# Shaping a minibinder around an aromatic helix of RecX

A phenylalanine projected from a helix of the target, regulatory protein RecX from a Roizmanbacteria bacterium, and both helices of a 63-residue minibinder gathered around its ring. All binding effects described here were estimated from computed structures, and none was tested by experiment.

Target sequence: MNDEDKLYLKALNLSYFYLNFRPRTKKEIKDYLQKKAAKFKFDEKTISKAIKSLEQDNLINDRKFIEWFVEIKTTRRPLSKFLIKQKLLKHGVEKQLIDDYLEKNTVDELKLAKTALEKRWARFKSLPKKERFKKTASFLGRRGFSYSIIKKTVAEFEEKD

Starting binder sequence: MKKLSKEEKKKLKKELEELIKIYKFEFKEIMKEMPDEDPEEKEEVKKKFEKMIDKIRAIIKKL

The predicted pose of the binder on its target:
């Protein structure tokens, strides 16, 4: 096996390691391998070959990354549609892919806000009512929810109490 | 059943031990980049890493 093949396999091996913990975008793999290029002697040809192989084997796929991020990761930590888009852009997903996905897959923002608040409500309900609203609105606001959604969410939780 | 010579087993053991060192360093970098906002996710990632290392160590032990 020649030296070029050894570098390619090493780049693949590092990529498999990086992928073991969560899905990654094409940009994330490229950036990771470029960051390691000096240590492991990767040139751009080696990085491109590794990325092409990972795409061909369906080990990276930005469309599937969007599906995972929206449907699975945000279930654990719900976010507004606005912040979902901003975070996907930060992960290096092309804007058109994000817009296409979000147009075809309706995000129920009220449901997401209620899910987020349910995890924190016990902490907030011990406060005086005015302070509860202020803390809850601040929390949901940091997750990108609109004031309209925040008001509806808080009203539902206060009525349950 | 694959038969490896004593020299081939020694070389493979050395290569796997070096791989563990590389993975430990890279994992430390991954953990530094993870935000603290979801400690359950951090714990899940730590368990995945430990399981990966345990599998490699089990192979070494059989050599």
């Amino acid at each position: 096996m020649n030296d070029e093949d050894k570098l390619y396999l090493k780049a693949l091996n590092l990529s498999y390691f990086y992928l073991n913990f969560r899905p990654r975008t094409k940009k994330e793999i490229k950036d990771y391998l470029q960051k390691k290029a000096a240590k492991f002697k990767f040139d751009e040809k080696t990085i491109s070959k590794a990325i092409k192989s990972l795409e061909q084997d369906n080990l990276i796929n930005d469309r599937k990354f969007i599906e995972w991020f929206v449907e699975i990761k945000t279930t654990r930590r719900p976010l507004s549609k606005f912040l979902i888009k901003q975070k996907l852009l930060k992960h290096g997903v092309e804007k058109q892919l994000i817009d296409d996905y979000l147009e075809k897959n309706t995000v129920d923002e009220l449901k997401l806000a209620k899910t987020a608040l349910e995890k924190r409500w016990a902490r907030f309900k011990s406060l005086p009512k005015k302070e509860r609203f202020k803390k809850t609105a601040s929390f949901l606001g940091r997750r990108g929810f609109s004031y309209s959604i925040i008001k509806k969410t808080v009203a539902e939780f206060e009525e349950k109490d | 059943m694959k038969k490896l010579s004593k020299e081939e087993k020694k070389k493979l053991k050395k290569e796997l031990e070096e791989l563990i060192k590389i993975y430990k360093f890279e994992f430390k970098e991954i953990m530094k980049e993870m935000p603290d906002e979801d400690p359950e996710e951090k714990e899940e990632v730590k368990k995945k890493f430990e399981k990966m290392i345990d599998k490699i160590r089990a192979i070494i032990k059989k050599l």

That ring, Phe21, formed an aromatic patch with the target's Phe17 and Tyr18. Another target helix presented Tyr32, Lys35, Lys36, Lys39 and Phe40. Each mutant was made from, and compared with, the best design at that point, called the parent sequence.

## The second helix and the edges of the site

M52L replaced a methionine in the binder's second helix that lay against the target's Phe17, Asn20 and Phe21. The predicted effect was neutral, and the parent sequence was retained. Leucine kept only the Phe17 contact, which suggested that methionine's longer reach added little.

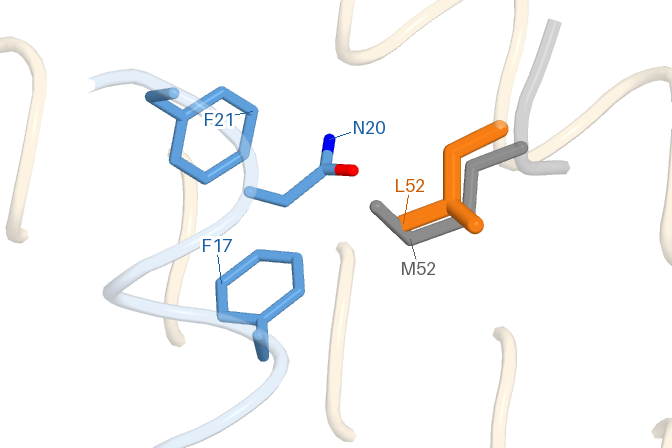
M52L is shown with target Phe17, Asn20 and Phe21, the old side chain in gray, the new in orange and the target's residues in blue. Dashes in these pictures mark polar contacts in a single prediction; the description keeps to bonds found in a majority of the models.

E37I+E41M removed binder glutamates that formed salt bridges, Glu37 in the connecting loop with target Arg77 and Glu41 in the second helix with target Lys73. Predicted affinity held roughly level, and the pair was not kept. Ile37 settled against the target's Arg22 and Trp68 and made a backbone hydrogen bond with Lys73, while Met41 only grazed the surface. New packing and rearranged salt bridges may have offset the lost charge pairs.

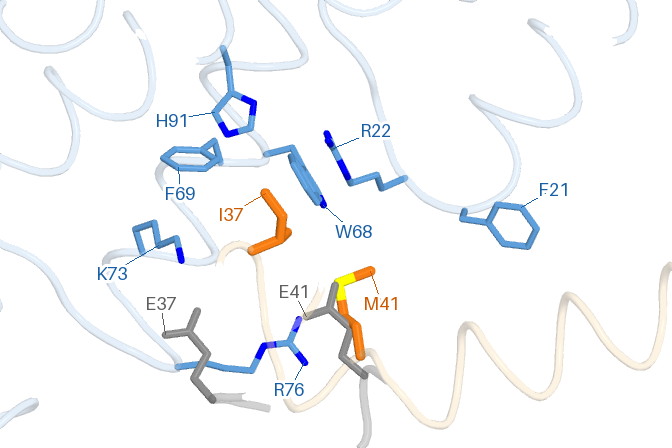
E37I+E41M is shown near target Arg22, Trp68, Lys73 and Arg76, with the old binder laid onto the new pose.

E33F+K48R altered the binder's Glu33, a first-helix residue paired with target Lys35, and Lys48, a second-helix residue resting on target Phe21. This mutant was a poorer predicted binder and was dropped. Phe33 met the target's Tyr18, Asp31, Tyr32 and Lys35, and Arg48 added a hydrogen bond to the Phe21 backbone. However, the Lys35 salt bridge disappeared, as did packing against target Lys36 and Phe40. Those losses may have outweighed the gains, although neither substitution could be blamed alone.

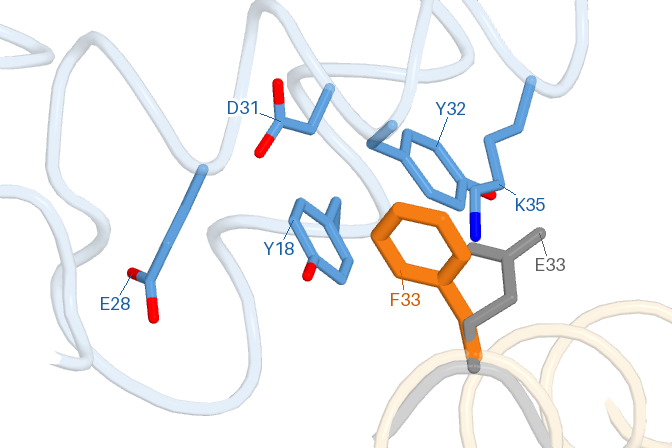
E33F is shown with target Tyr18, Asp31, Tyr32 and Lys35, the old binder superimposed on the new pose.

F49H changed a ring in the binder's second helix that touched target Phe17 and Phe21. Predicted affinity rose, and the mutant became the parent sequence. His49 touched only Phe21, but in the binder's first helix Leu19 and Tyr23 now reached target Asn13, with Tyr23 hydrogen bonding to its backbone. The smaller, more polar ring may have let that helix seat more favorably, so that the benefit arose away from the substitution itself.

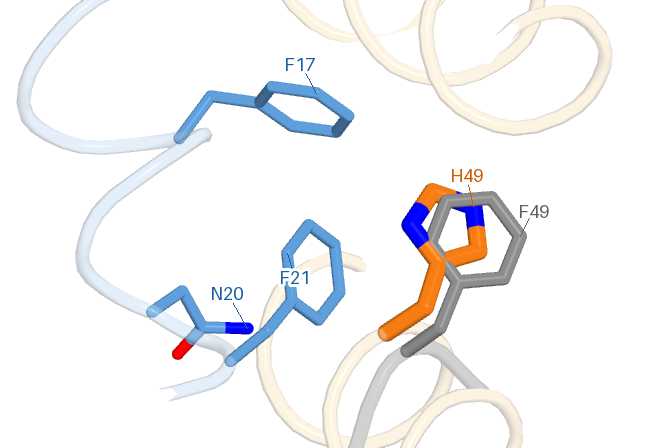
F49H is shown beside target Phe17, Asn20 and Phe21.

## The lysine-bearing helix and its surroundings

F25Y+E26I changed neighbors in the binder's first helix. Phe25 leaned on target Lys39. Glu26 lay against the target's Leu14, Phe17, Lys36 and Phe40, hydrogen bonded to Tyr32, and formed salt bridges with Lys36 and Lys39. The predicted effect was strongly negative, and the mutant was discarded. It could not be placed reliably on the target, so its contacts were unknown. Isoleucine's inability to make glutamate's polar bonds was a plausible cause, though the tyrosine may have contributed.

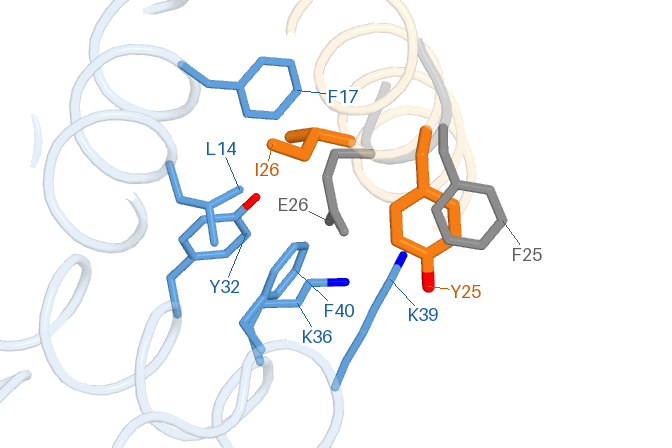
F25Y+E26I is laid onto the earlier design's pose, near target Tyr32, Lys36 and Lys39.

V45A shortened a valine in the binder's second helix that abutted target Phe21. Predicted affinity fell, so valine stayed. Alanine scarcely reached the ring, and the loss of valine's methyl groups probably left part of that hydrophobic surface uncovered.

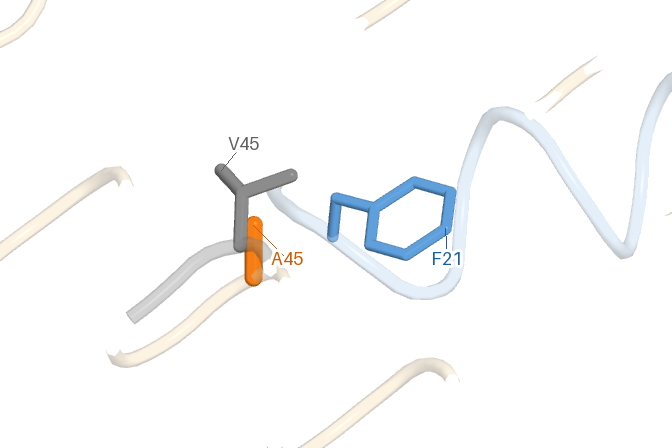
V45A is shown next to target Phe21.

E26K reversed the charge of the binder glutamate that engaged target Tyr32, Lys36 and Lys39. The result was a far poorer predicted binder, which was set aside. No dependable bound arrangement emerged. A lysine here would be expected both to forfeit the salt bridges and to repel the target's lysines.

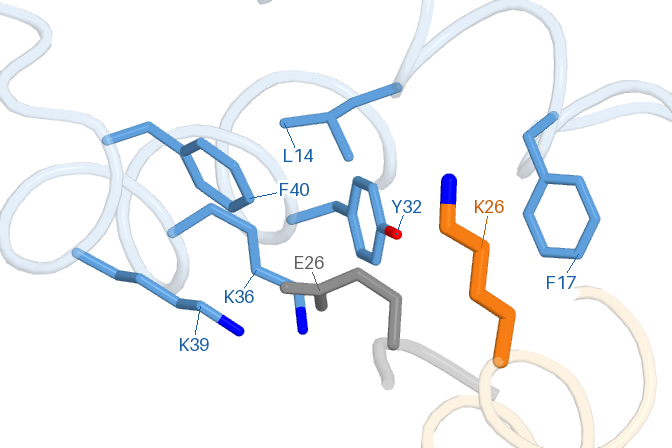
E26K is shown among target Phe17, Tyr32, Lys36 and Lys39.

E26N+K48R replaced the same glutamate along with binder Lys48, which in this parent sequence lay on target Phe21 and made backbone hydrogen bonds with Asn20 and Phe21. Predicted affinity fell steeply, and neither substitution was kept. The mutant's position on the target was uncertain. Asparagine, shorter and uncharged, probably could not satisfy the glutamate's partners, but its effect was not separated from that of arginine.

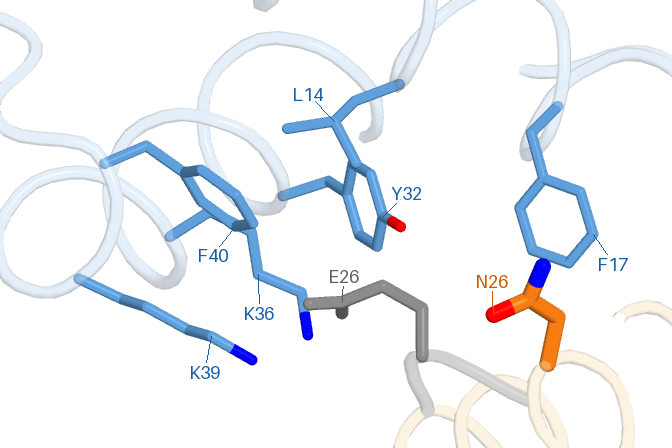
E26N is shown with target Phe17, Tyr32, Lys36 and Lys39.

## The aromatic face

Y23L+D38E exchanged the binder's Tyr23, which touched target Asn13 and Phe17 and bonded to the Asn13 backbone, and its loop residue Asp38, which by then had no lasting target contact. The predicted effect was large and negative, and the parent sequence stood. Leu23 retained only Phe17, and first-helix packing on the target's Asn13, Lys39 and Phe40 was lost. The binder's loop gained salt bridges to target Arg77, Lys87 and Arg143. These apparently could not compensate for a loosened first helix, although either substitution might have driven the shift.

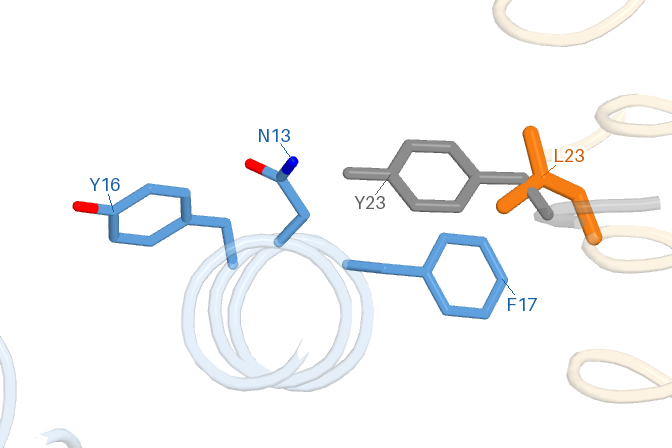
Y23L is shown beside target Asn13, Tyr16 and Phe17.

F27I put a branched aliphatic side chain in place of the binder's first-helix ring that contacted target Phe17 and Phe21. This mutant was a much poorer predicted binder and was not carried forward. Modeling gave no trustworthy complex. Isoleucine preserved hydrophobicity, but probably lacked the reach and flat face needed to span the target's rings.

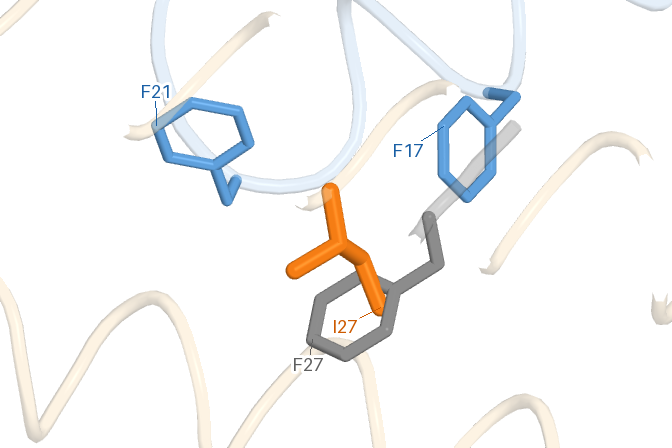
F27I is shown with target Phe17 and Phe21.

I30F+M52L altered both binder helices. Ile30 touched the target's Phe17, Tyr18 and Phe21, while Met52 touched Phe17 and Asn20. The predicted effect was positive, and both substitutions joined F49H in the parent sequence. Phe30 lay against Tyr18 and Phe21, and Leu52 against Asn20. Neither gained a partner, so the contacts alone did not explain the improvement, though ring-to-ring packing may have given a better fit. The earlier neutrality of M52L pointed toward I30F, but that comparison preceded F49H, and a joint effect remained possible.

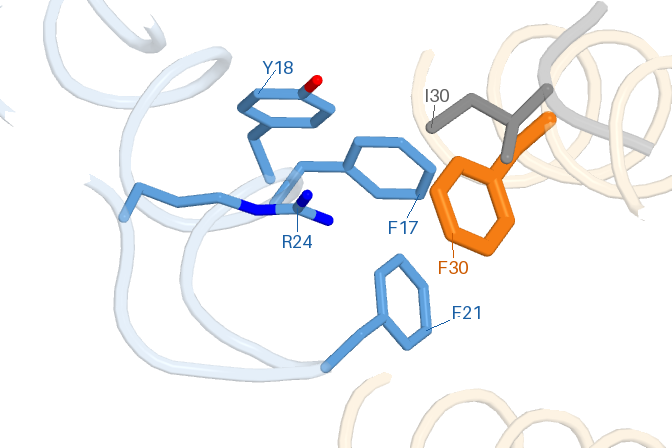
I30F is shown among target Phe17, Tyr18, Phe21 and Arg24.

F27L introduced leucine where the binder's Phe27 still met target Phe17 and Phe21. Predicted affinity fell sharply, and phenylalanine was retained. Again the binder could not be docked with confidence. Leucine suits a helix better than isoleucine does, so their shared outcome implicated the missing ring more than any strain from branching near the backbone.

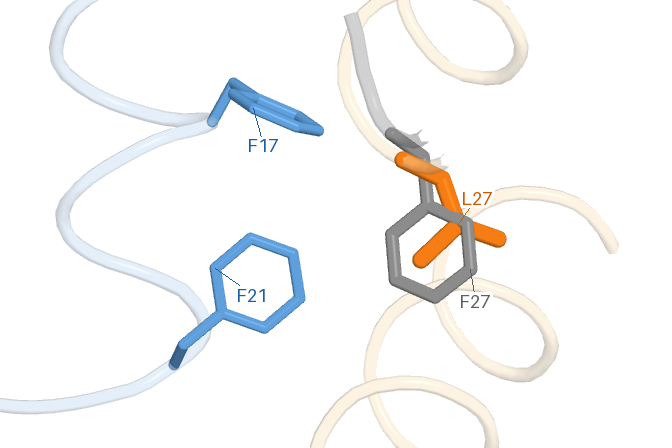
F27L is laid onto the earlier design's pose, beside target Phe17 and Phe21.

## Along the flanks of the binder helices

K55R changed a lysine late in the binder's second helix that made no persistent contact with the target. Predicted affinity was essentially unchanged, and lysine stayed. Arginine merely brushed target Asn20, probably too lightly to matter.

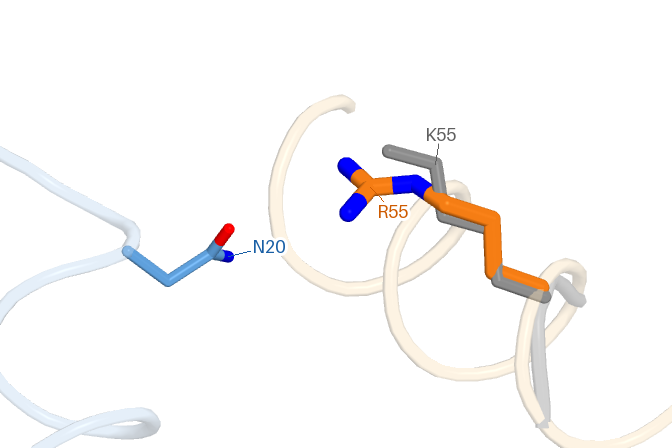
K55R is shown near target Asn20.

E8Q+I22L altered the binder's first helix at Glu8, which had no regular target partner, and Ile22, which rested on target Phe40. The mutant was neither a better nor a poorer predicted binder and was not adopted. Gln8 remained off the interface. Leu22 kept Phe40 and added target Leu14, while binder Glu26 lost its packing against target Lys36. Position 22 appeared to accept either aliphatic shape.

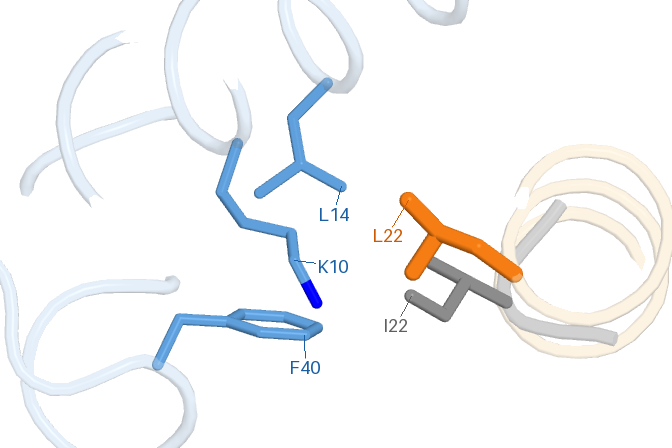
I22L is shown with target Lys10, Leu14 and Phe40.

I22L+K48A combined the same substitution beside target Phe40 with truncation of binder Lys48, the partner of target Asn20 and Phe21. The predicted effect was neutral, leaving the parent sequence in place. Leu22 again reached Leu14. Ala48 lost the hydrogen bond to the Phe21 backbone but still touched that residue and kept the backbone bond with Asn20. The long lysine side chain therefore seemed dispensable, at least alongside Leu22.

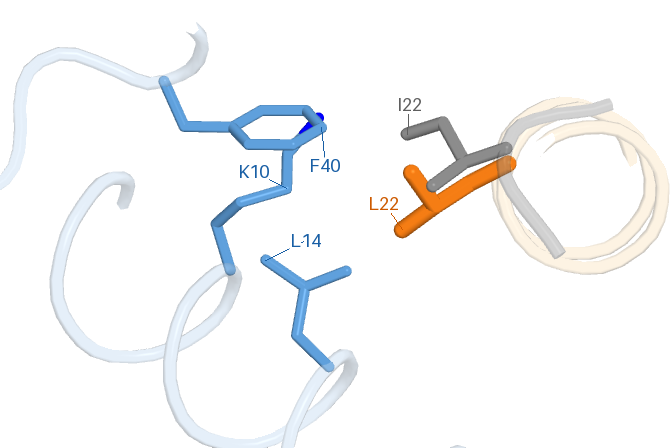
Target Lys10, Leu14 and Phe40 are drawn around I22L.

E26Q converted the binder's carboxylate, bonded to target Tyr32, Lys36 and Lys39, into an amide of nearly equal size. Predicted affinity fell greatly, and glutamate was kept. No reliable binding geometry was found. Because glutamine preserves length and can still form hydrogen bonds, the negative charge was the likely requirement, an inference consistent with the isoleucine, lysine and asparagine mutants.

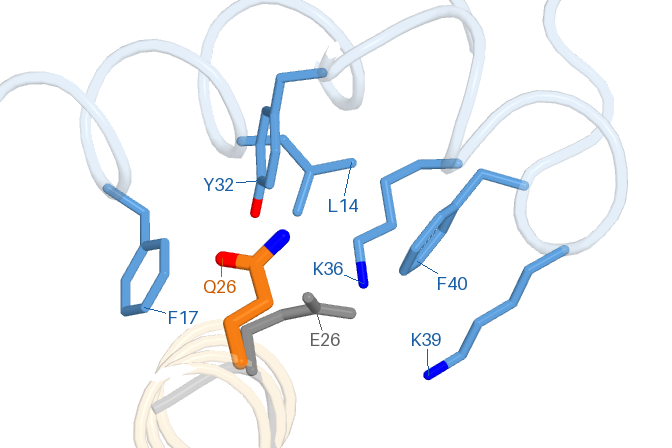
E26Q is laid onto the earlier design's pose, near target Tyr32, Lys36 and Lys39.

S5T added a methyl group to a serine in the binder's amino-terminal loop, which had no stable contact with RecX. Predicted affinity stayed about the same, and the substitution was not retained. Threonine also found no partner, presumably because it lay too far from the site.

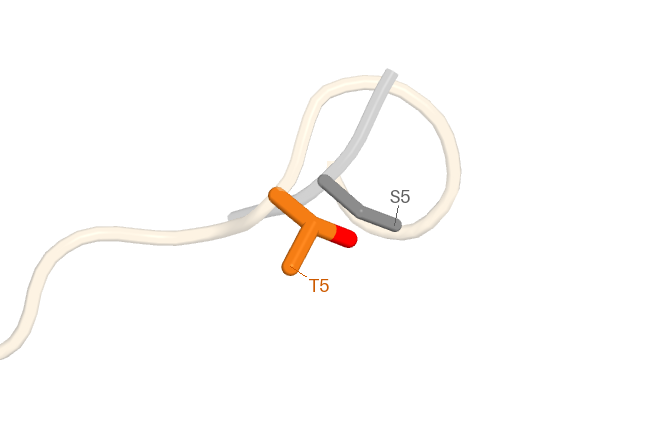
S5T is shown with no target residue close enough to be drawn.

## The interface as a whole

The best design carried I30F+F49H+M52L. It was a far better predicted binder than the starting sequence, and its interface was modeled with confidence.

Final binder sequence: MKKLSKEEKKKLKKELEELIKIYKFEFKEFMKEMPDEDPEEKEEVKKKHEKLIDKIRAIIKKL

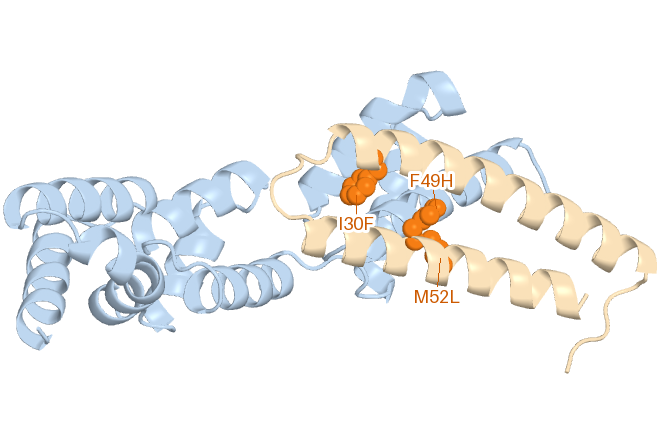
The final complex is shown with the target in pale blue, the binder in pale orange and the side chains that differ from the start as orange spheres.

The predictions favored a binder whose first helix joined charge pairing to aromatic packing. They called for glutamate at position 26, facing target Tyr32, Lys36 and Lys39, and phenylalanine at 27, across target Phe17 and Phe21. On the less direct evidence of paired substitutions, they also favored tyrosine at 23, bonded to the target's Asn13 backbone, and phenylalanine at 30, against Tyr18 and Phe21, with leucine at 52. In the second helix, valine was preferred to alanine at 45 and histidine to phenylalanine at 49, both beside target Phe21.

Binder positions 5, 8, 22 and 55 tolerated conservative changes, and mutants with new loop contacts showed no predicted gain. The changes to avoid, by these predictions, were neutralizing or reversing the charge at 26, making 27 aliphatic, shrinking 45, and trading the first helix's existing contacts for new ones at the periphery.